# Nanobody replacements against a Bacteroidales SMI1/KNR4 family protein

Target, an SMI1/KNR4 family protein from Bacteroidales: MTVEDFINKAKNQDSRNFFEPYTGDISSVPSGIVELYRKANPINVEIDTRKFGSIHFYPLEDLENLKNDYSFMPKDSFIFASNNGDPIFIENSRFYITYESRFNPEQLSDSFESFLDYIKIK

Starting nanobody, numbered sequentially along the chain: QVQLQESGGGLVQAGGSLRLSCAASGQTSTLRVMGWFRQAPGKEREFVALIRLSSGNAYYADSVQGRFTISRDNAETTVYLQMNSLKPEDTAVYYCAAIRPSRPGSRDENFYWGQGTQVTVSS

Structure prediction before any mutation:
């Protein structure tokens, strides 16, 4: 699933799902997800999926403050979404989730587009 | 923690204009985005316009682009919707919305709604 397909599915699910291009500094964003933010920074987007139920995608400008909610996570983990509060993140160019407020990662995919396929967006 | 109060709704003839206002009160310093949604009878609530408070960048639904203008007054944490060239299909309850920085959990915890103001456009 491309970033464009993701945007269209998100908008069709709920009119509150909104996106805007990010115009700030993206130098710290992992290359595997930077295209999302450059094209379509998610503004408090929530997506229904068959595999996980609801997944919340966070705007880039909120990610630094989001780390305060995930103090059990390594500081170098790039947390960009959550499922029922469980953080979804990038580490070493791969996509993970961890459960129960502890760092025990389960790999979901090797790329953002395959991550979008993996979660089975309704 | 944040209250939104809409005003400026009413009855207007097709082709006319209205200006809606939404004042935010309470803990408003964290608000990032404000805007407008609308809901016609028997329809789902739909996006109309949003404005990023820090930059003033504005975004519009295709159905209102070129006719509606959103603006802000950051000193009073107020947004306005200037609605020109109104059509009968613009008839709806217009809801102010505000978005604060996201936290883990449901989107509903970061998204505030006003009570709504009725706009009726007669033919």
């Amino acid at each position: 699933m491309t970033v464009e397909d993701f945007i269209n599915k998100a908008k069709n699910q709920d009119s509150r799902n909104f996106f805007e291009p990010y115009t700030g500094d993206i130098s710290s964003v992992p290359s595997g997800i930077v295209e999302l933010y450059r094209k379509a920074n998610p503004i408090n987007v929530e997506i229904d999926t068959r595999k996980f139920g609801s997944i919340h995608f966070y705007p880039l400008e909120d990610l630094e403050n989001l780390k305060n909610d995930y103090s059990f996570m390594p500081k170098d983990s790039f947390i960009f979404a959550s499922n029922n509060g469980d953080p979804i993140f990038i580490e070493n160019s791969r996509f993970y989730i961890t459960y129960e407020s502890r760092f025990n990662p389960e790999q979901l995919s090797d790329s953002f587009e395959s991550f979008l396929d993996y979660i089975k967006i309704k | 923690q944040v209250q939104l109060q809409e005003s400026g709704g009413g009855l207007v003839q097709a082709g006319g204009s209205l200006r809606l206002s939404c004042a935010a009160s309470g803990q408003t310093s964290t608000l990032r985005v404000m805007g407008w949604f609308r809901q016609a009878p028997g329809k789902e609530r739909e996006f109309v316009a949003l404005i990023r408070l820090s930059s003033g960048n504005a975004y519009y639904a295709d159905s209102v682009q070129g006719r509606f203008t959103i603006s802000r007054d950051n000193a009073e944490t107020t947004v306005y919707l200037q609605m020109n060239s109104l059509k009968p299909e613009d008839t709806a309850v217009y809801y102010c919305a505000a978005i604060r920085p996201s936290r883990p959990g449901s989107r509903d915890e970061n998204f505030y709604w006003g009570q709504g103001t009725q706009v009726t456009v007669s033919s």

All structures and effects on binding described here were computed, not measured.

## V33M

The CDR1 replacement V33M was predicted to stabilize the complex greatly. Valine had only grazed target I43, whereas methionine packed against both F18 and I43. The longer, flexible side chain probably filled out a hydrophobic contact that valine was too short to make. This variant became the parent sequence.

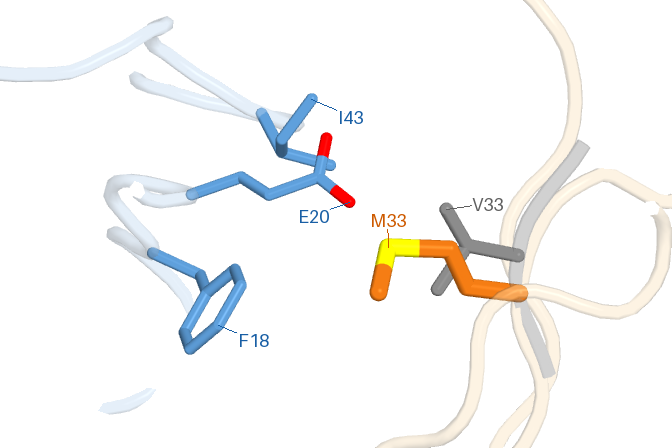
V33M beside target F18, E20 and I43, with the old side chain gray, the new one orange and target residues blue. These views use one predicted model apiece and draw its polar contacts as dashes; some don't hold up in repeat predictions, and the text doesn't count them.

## T30I

With T30I in CDR1, predicted affinity was lower, and the parent sequence stayed. Neither threonine nor isoleucine made a lasting contact with the target, and the mixed gains and losses elsewhere offered no clear explanation.

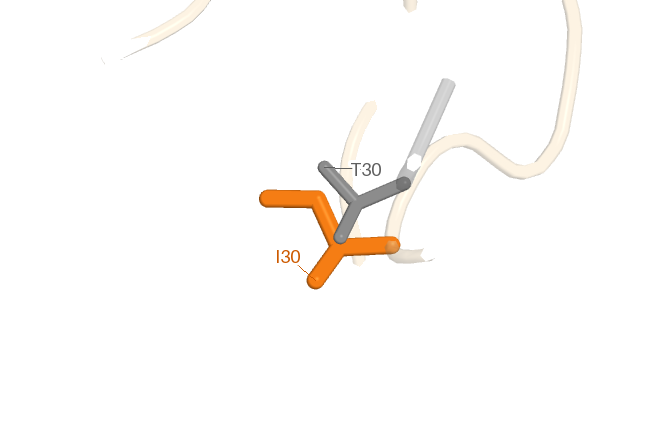
T30I, with no target residue near enough to draw.

## P101V and S106P

Computed binding went up with P101V and S106P in CDR3, and both were carried forward. Position 101 still only brushed target D62, while position 106 brushed target H56 as well as E46. Between them, binder S102 gained a hydrogen bond to target D62, and the backbone of binder G105 gained one to target H56. Relocating a proline may have shaped the loop to favor these bonds, though neither replacement was tested alone.

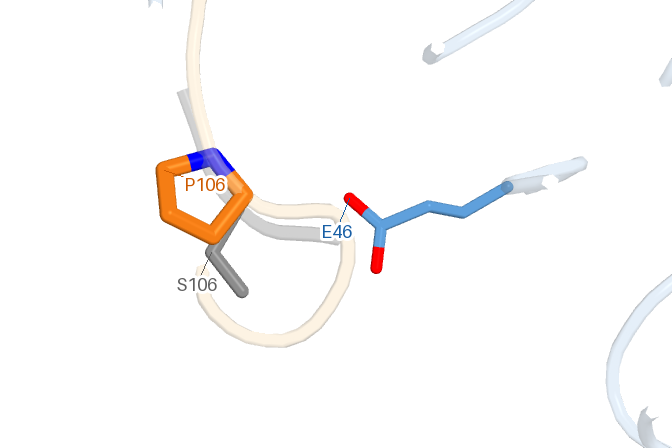
S106P beside target E46.

## P104Y, D108N and N110Q

Together, P104Y, D108N and N110Q in CDR3 were predicted to impair binding severely and were dropped. Binder P104 had nestled against target L66, D69 and Y70, but tyrosine lay against G85 instead. Neutralizing binder D108 removed its salt bridge to target R16, and position 110 lost its faint contacts. Either the lost packing or the lost charge pair could have been costly.

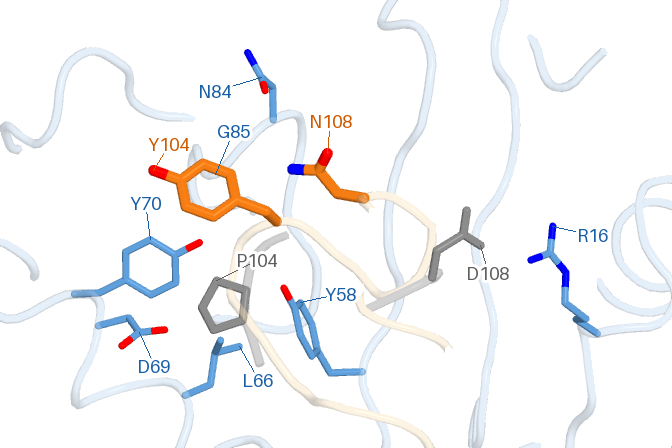
P104Y and D108N with target R16, L66, D69, Y70 and G85.

## I99Y, P104A and N110Y

Predicted affinity was much lower for the CDR3 variant I99Y, P104A and N110Y, which was not kept. Binder Y99 held on to target N44 but lost I43, and A104 met target N84 in place of L66, D69 and Y70. The nanobody also shifted on the target. New hydrogen bonds from binder Y110 to target E46 and H56 evidently did not compensate.

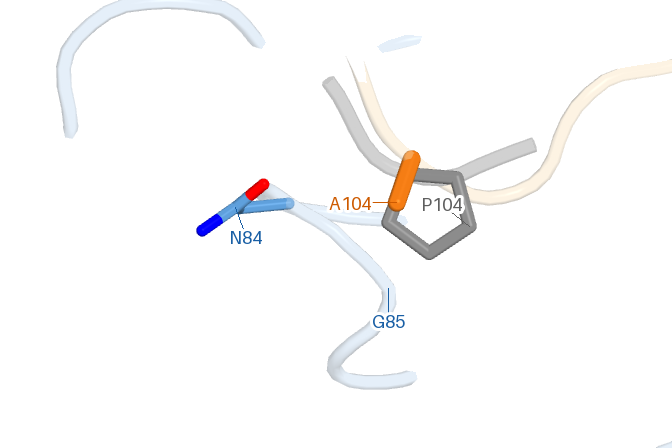
P104A near target N84 and G85, with the old binder superimposed on the new pose.

## R52N and N110A

Pairing R52N in CDR2 with N110A in CDR3 was predicted to destabilize the complex strongly, so the parent sequence stood. Binder R52 had formed salt bridges with target E20 and E61, whereas asparagine offered only a hydrogen bond to E20. Position 110 had little contact before or after, making the lost charge the more visible, though unproven, cause.

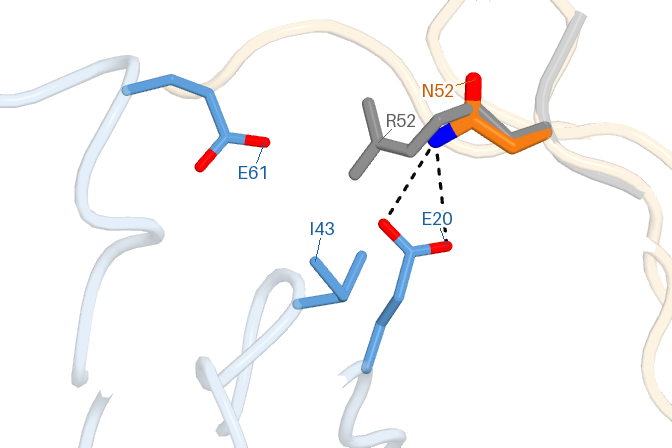
R52N beside target E20, I43 and E61.

## E109D

E109D in CDR3 left computed binding essentially unchanged and was not adopted. Neither acid engaged the target steadily, consistent with a position where shortening the side chain mattered little.

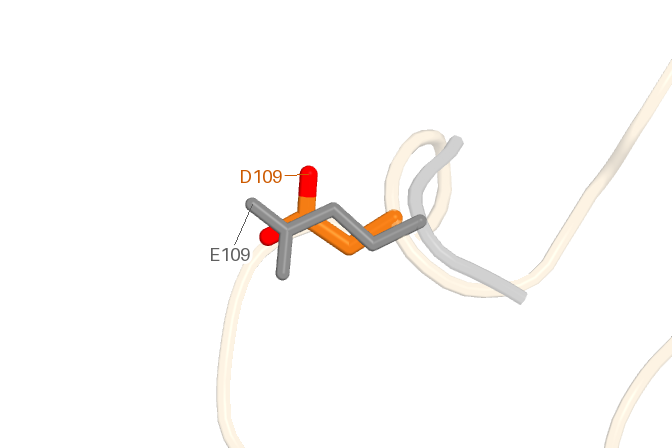
E109D, with no target residue within drawing range.

## S102R and R103N

Computed binding went down sharply with S102R and R103N in CDR3, and both were discarded. Serine had hydrogen-bonded to target D62 through both backbone and side chain. Arginine gave up those bonds for a salt bridge to target D69, while position 103 remained marginal. Binder G105 also lost its backbone bonds to target H56 and Y58, suggesting that the loop no longer sat as closely.

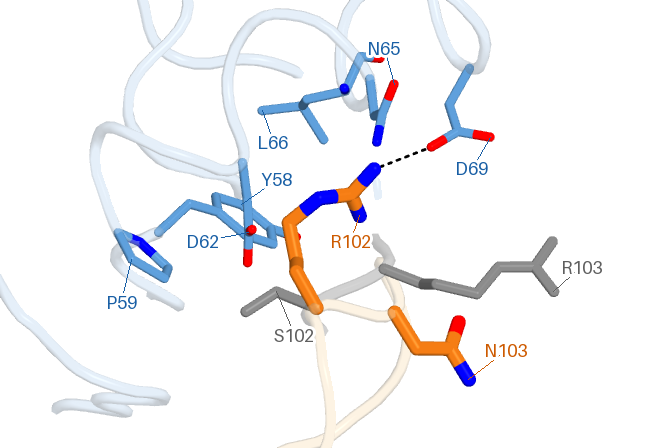
S102R and R103N with target Y58, D62 and D69.

## R107L, D108P and F111H

The CDR3 replacements R107L, D108P and F111H were predicted to impair binding greatly and were rejected. In the parent sequence, R107 had made salt bridges to target D14 and E46, D108 had paired with target R16, and F111 had rested on target R16 and N44. The variant could not be placed reliably, so its contacts were unknown. Removing so much complementary chemistry at once probably undermined this side of the interface.

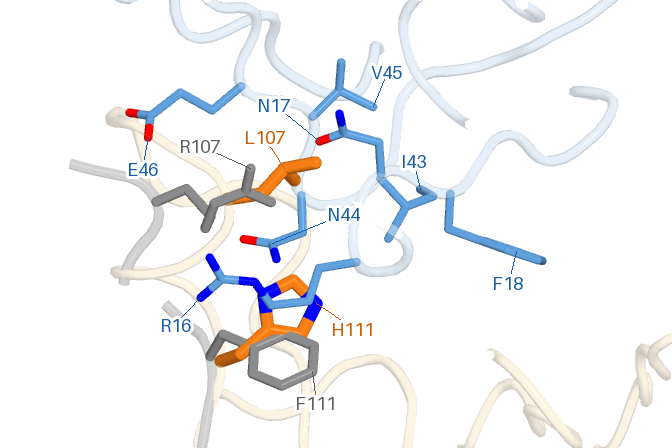
R107L and F111H superimposed on the earlier pose, near target R16, N17, N44 and E46.

## R52N and S102P

Predicted affinity was lower with R52N and S102P, and neither was retained. Binder position 52 again traded its salt bridges for a hydrogen bond to target E20. Proline packed against target Y58, P59 and D62 but, lacking both a hydroxyl and a backbone NH, could not reproduce serine's hydrogen bonds to D62. The two effects could not be separated.

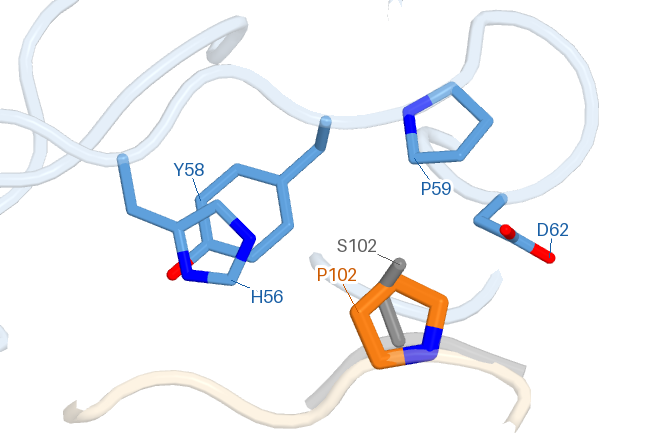
S102P beside target H56, Y58, P59 and D62.

## R32G and G105A

A variant carrying R32G in CDR1 and G105A in CDR3 was predicted to destabilize the complex greatly and was set aside. Removing binder R32 erased its salt bridges to target E61 and D62. Alanine at 105 lost the backbone hydrogen bonds to target H56 and Y58, perhaps because that close approach required glycine's small size or flexibility. Either loss might have dominated.

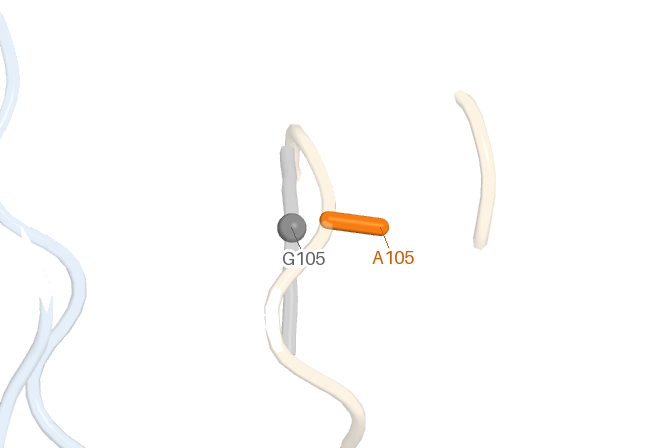
G105A, with no target residue close enough to appear.

## R107F

On its own, R107F in CDR3 was predicted to impair binding, so arginine stayed. Phenylalanine preserved packing against target R16, N44 and E46 and added V45, but lost the salt bridges to D14 and E46 and the hydrogen bonds to N17 and the target backbone. This site appeared to reward arginine's charge and hydrogen-bond donors beyond its bulk, despite the nearby positive charge of target R16.

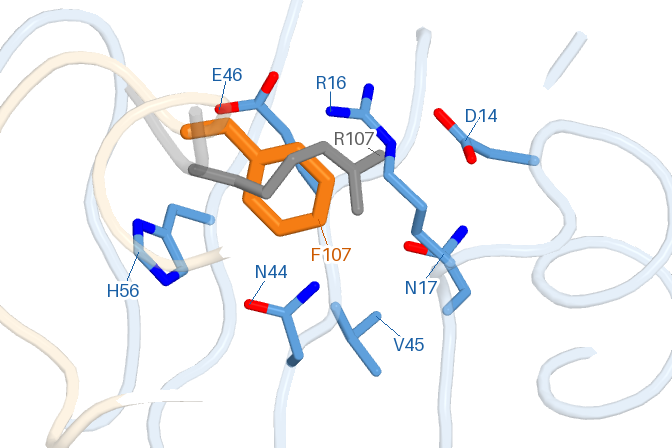
R107F among target D14, R16, N17, N44, V45 and E46.

## R52N and F111D

With R52N and F111D, computed binding went down steeply, leaving the parent sequence in place. Binder D111 formed a salt bridge to target R16 and a hydrogen bond to N44, replacing aromatic packing on both. Binder N52 merely grazed target E61. The new polar contacts apparently could not offset losing the ring and the R52 salt bridges together.

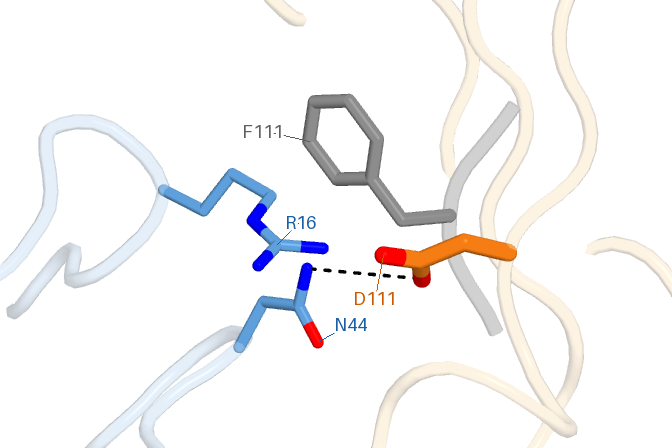
F111D beside target R16 and N44.

## S54D, E109D and F111Y

Predicted affinity was higher with S54D in CDR2 plus E109D and F111Y in CDR3, and all three entered the parent sequence. Tyrosine exchanged phenylalanine's packing for a hydrogen bond to target N44, while binder framework residue F47 gained packing on target S15 and R16. Binder position 54, previously out of contact, now put a negative charge near target E61, hardly an obvious benefit. Binder D109 still made no steady contact and had been neutral alone. F111Y was therefore a plausible contributor, but it was not isolated.

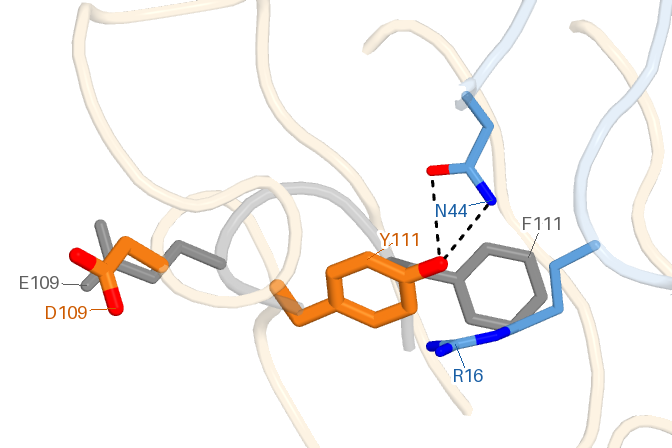
F111Y and E109D with target R16 and N44.

## P104M

The single CDR3 replacement P104M was predicted to destabilize the complex severely and was dropped. Methionine left target L66, D69 and Y70 and only skimmed G85. Tyrosine and alanine had also lost this patch, suggesting that proline's compact ring and constrained backbone mattered more than hydrophobicity alone.

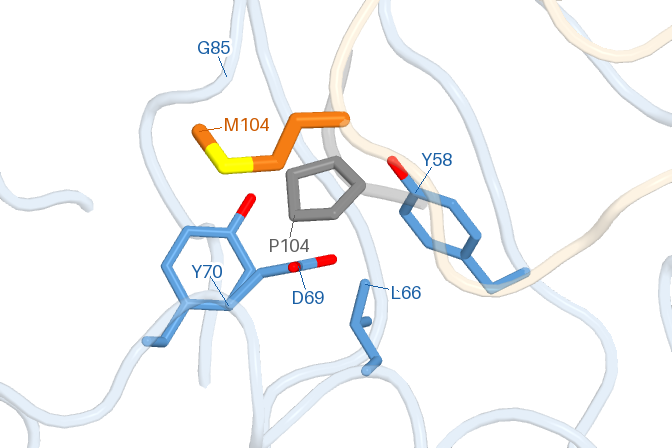
P104M with target Y58, L66, D69, Y70 and G85.

## M33N

Predicted affinity was far lower with M33N in CDR1, so methionine remained. The shorter, polar asparagine lost target F18 and scarcely reached I43, much like the original valine. Both comparisons pointed to a need for nonpolar reach.

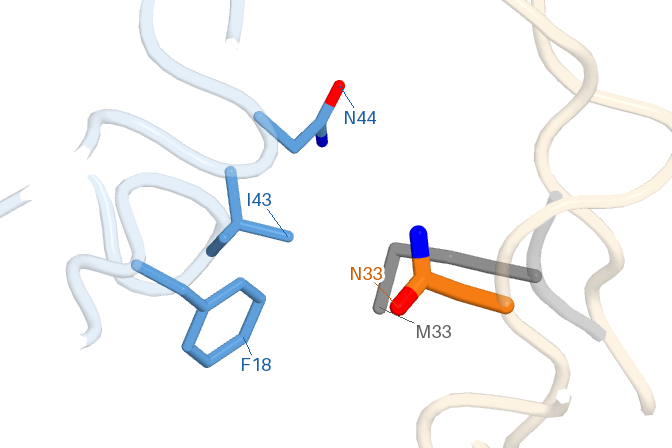
M33N beside target F18, I43 and N44.

## The final design and what the predictions favored

The best design combined V33M, S54D, P101V, S106P, E109D and F111Y. Its predicted affinity was much higher than that of the starting nanobody, and its interface was modelled with confidence.

Final sequence: QVQLQESGGGLVQAGGSLRLSCAASGQTSTLRMMGWFRQAPGKEREFVALIRLDSGNAYYADSVQGRFTISRDNAETTVYLQMNSLKPEDTAVYYCAAIRVSRPGPRDDNYYWGQGTQVTVSS

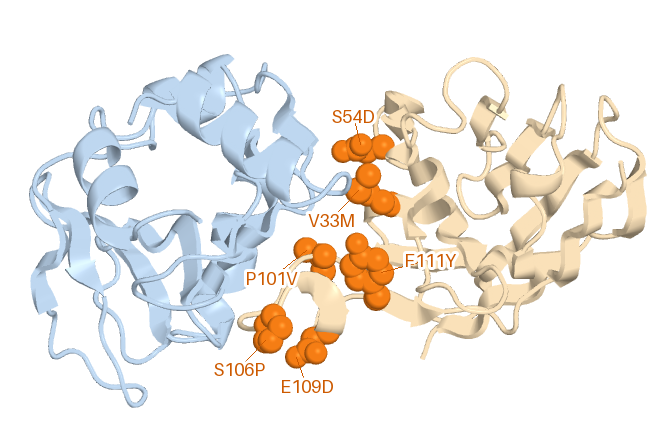
The final complex, with the target pale blue, the binder pale orange and side chains that differ from the start as orange spheres.

The clearest predicted preferences came from single replacements in the binder. They favored a long nonpolar methionine at 33 against target F18 and I43, proline at 104 against target L66, D69 and Y70, and arginine at 107 near target D14, N17 and E46.

Combined replacements gave less certain support to binder R32 and R52 facing the target's acidic E20, E61 and D62, and to binder D108 opposite target R16. They also favored the small binder residues S102 and G105, which hydrogen-bonded to target D62, H56 and Y58, and phenylalanine or tyrosine at 111 beside target N44. Binder position 109 accepted either acid.

The predictions argued against shortening residue 33, replacing P104, removing the binder's paired charges or enlarging residues 102 and 105. New salt bridges and hydrogen bonds did not rescue variants that gave up these established contacts.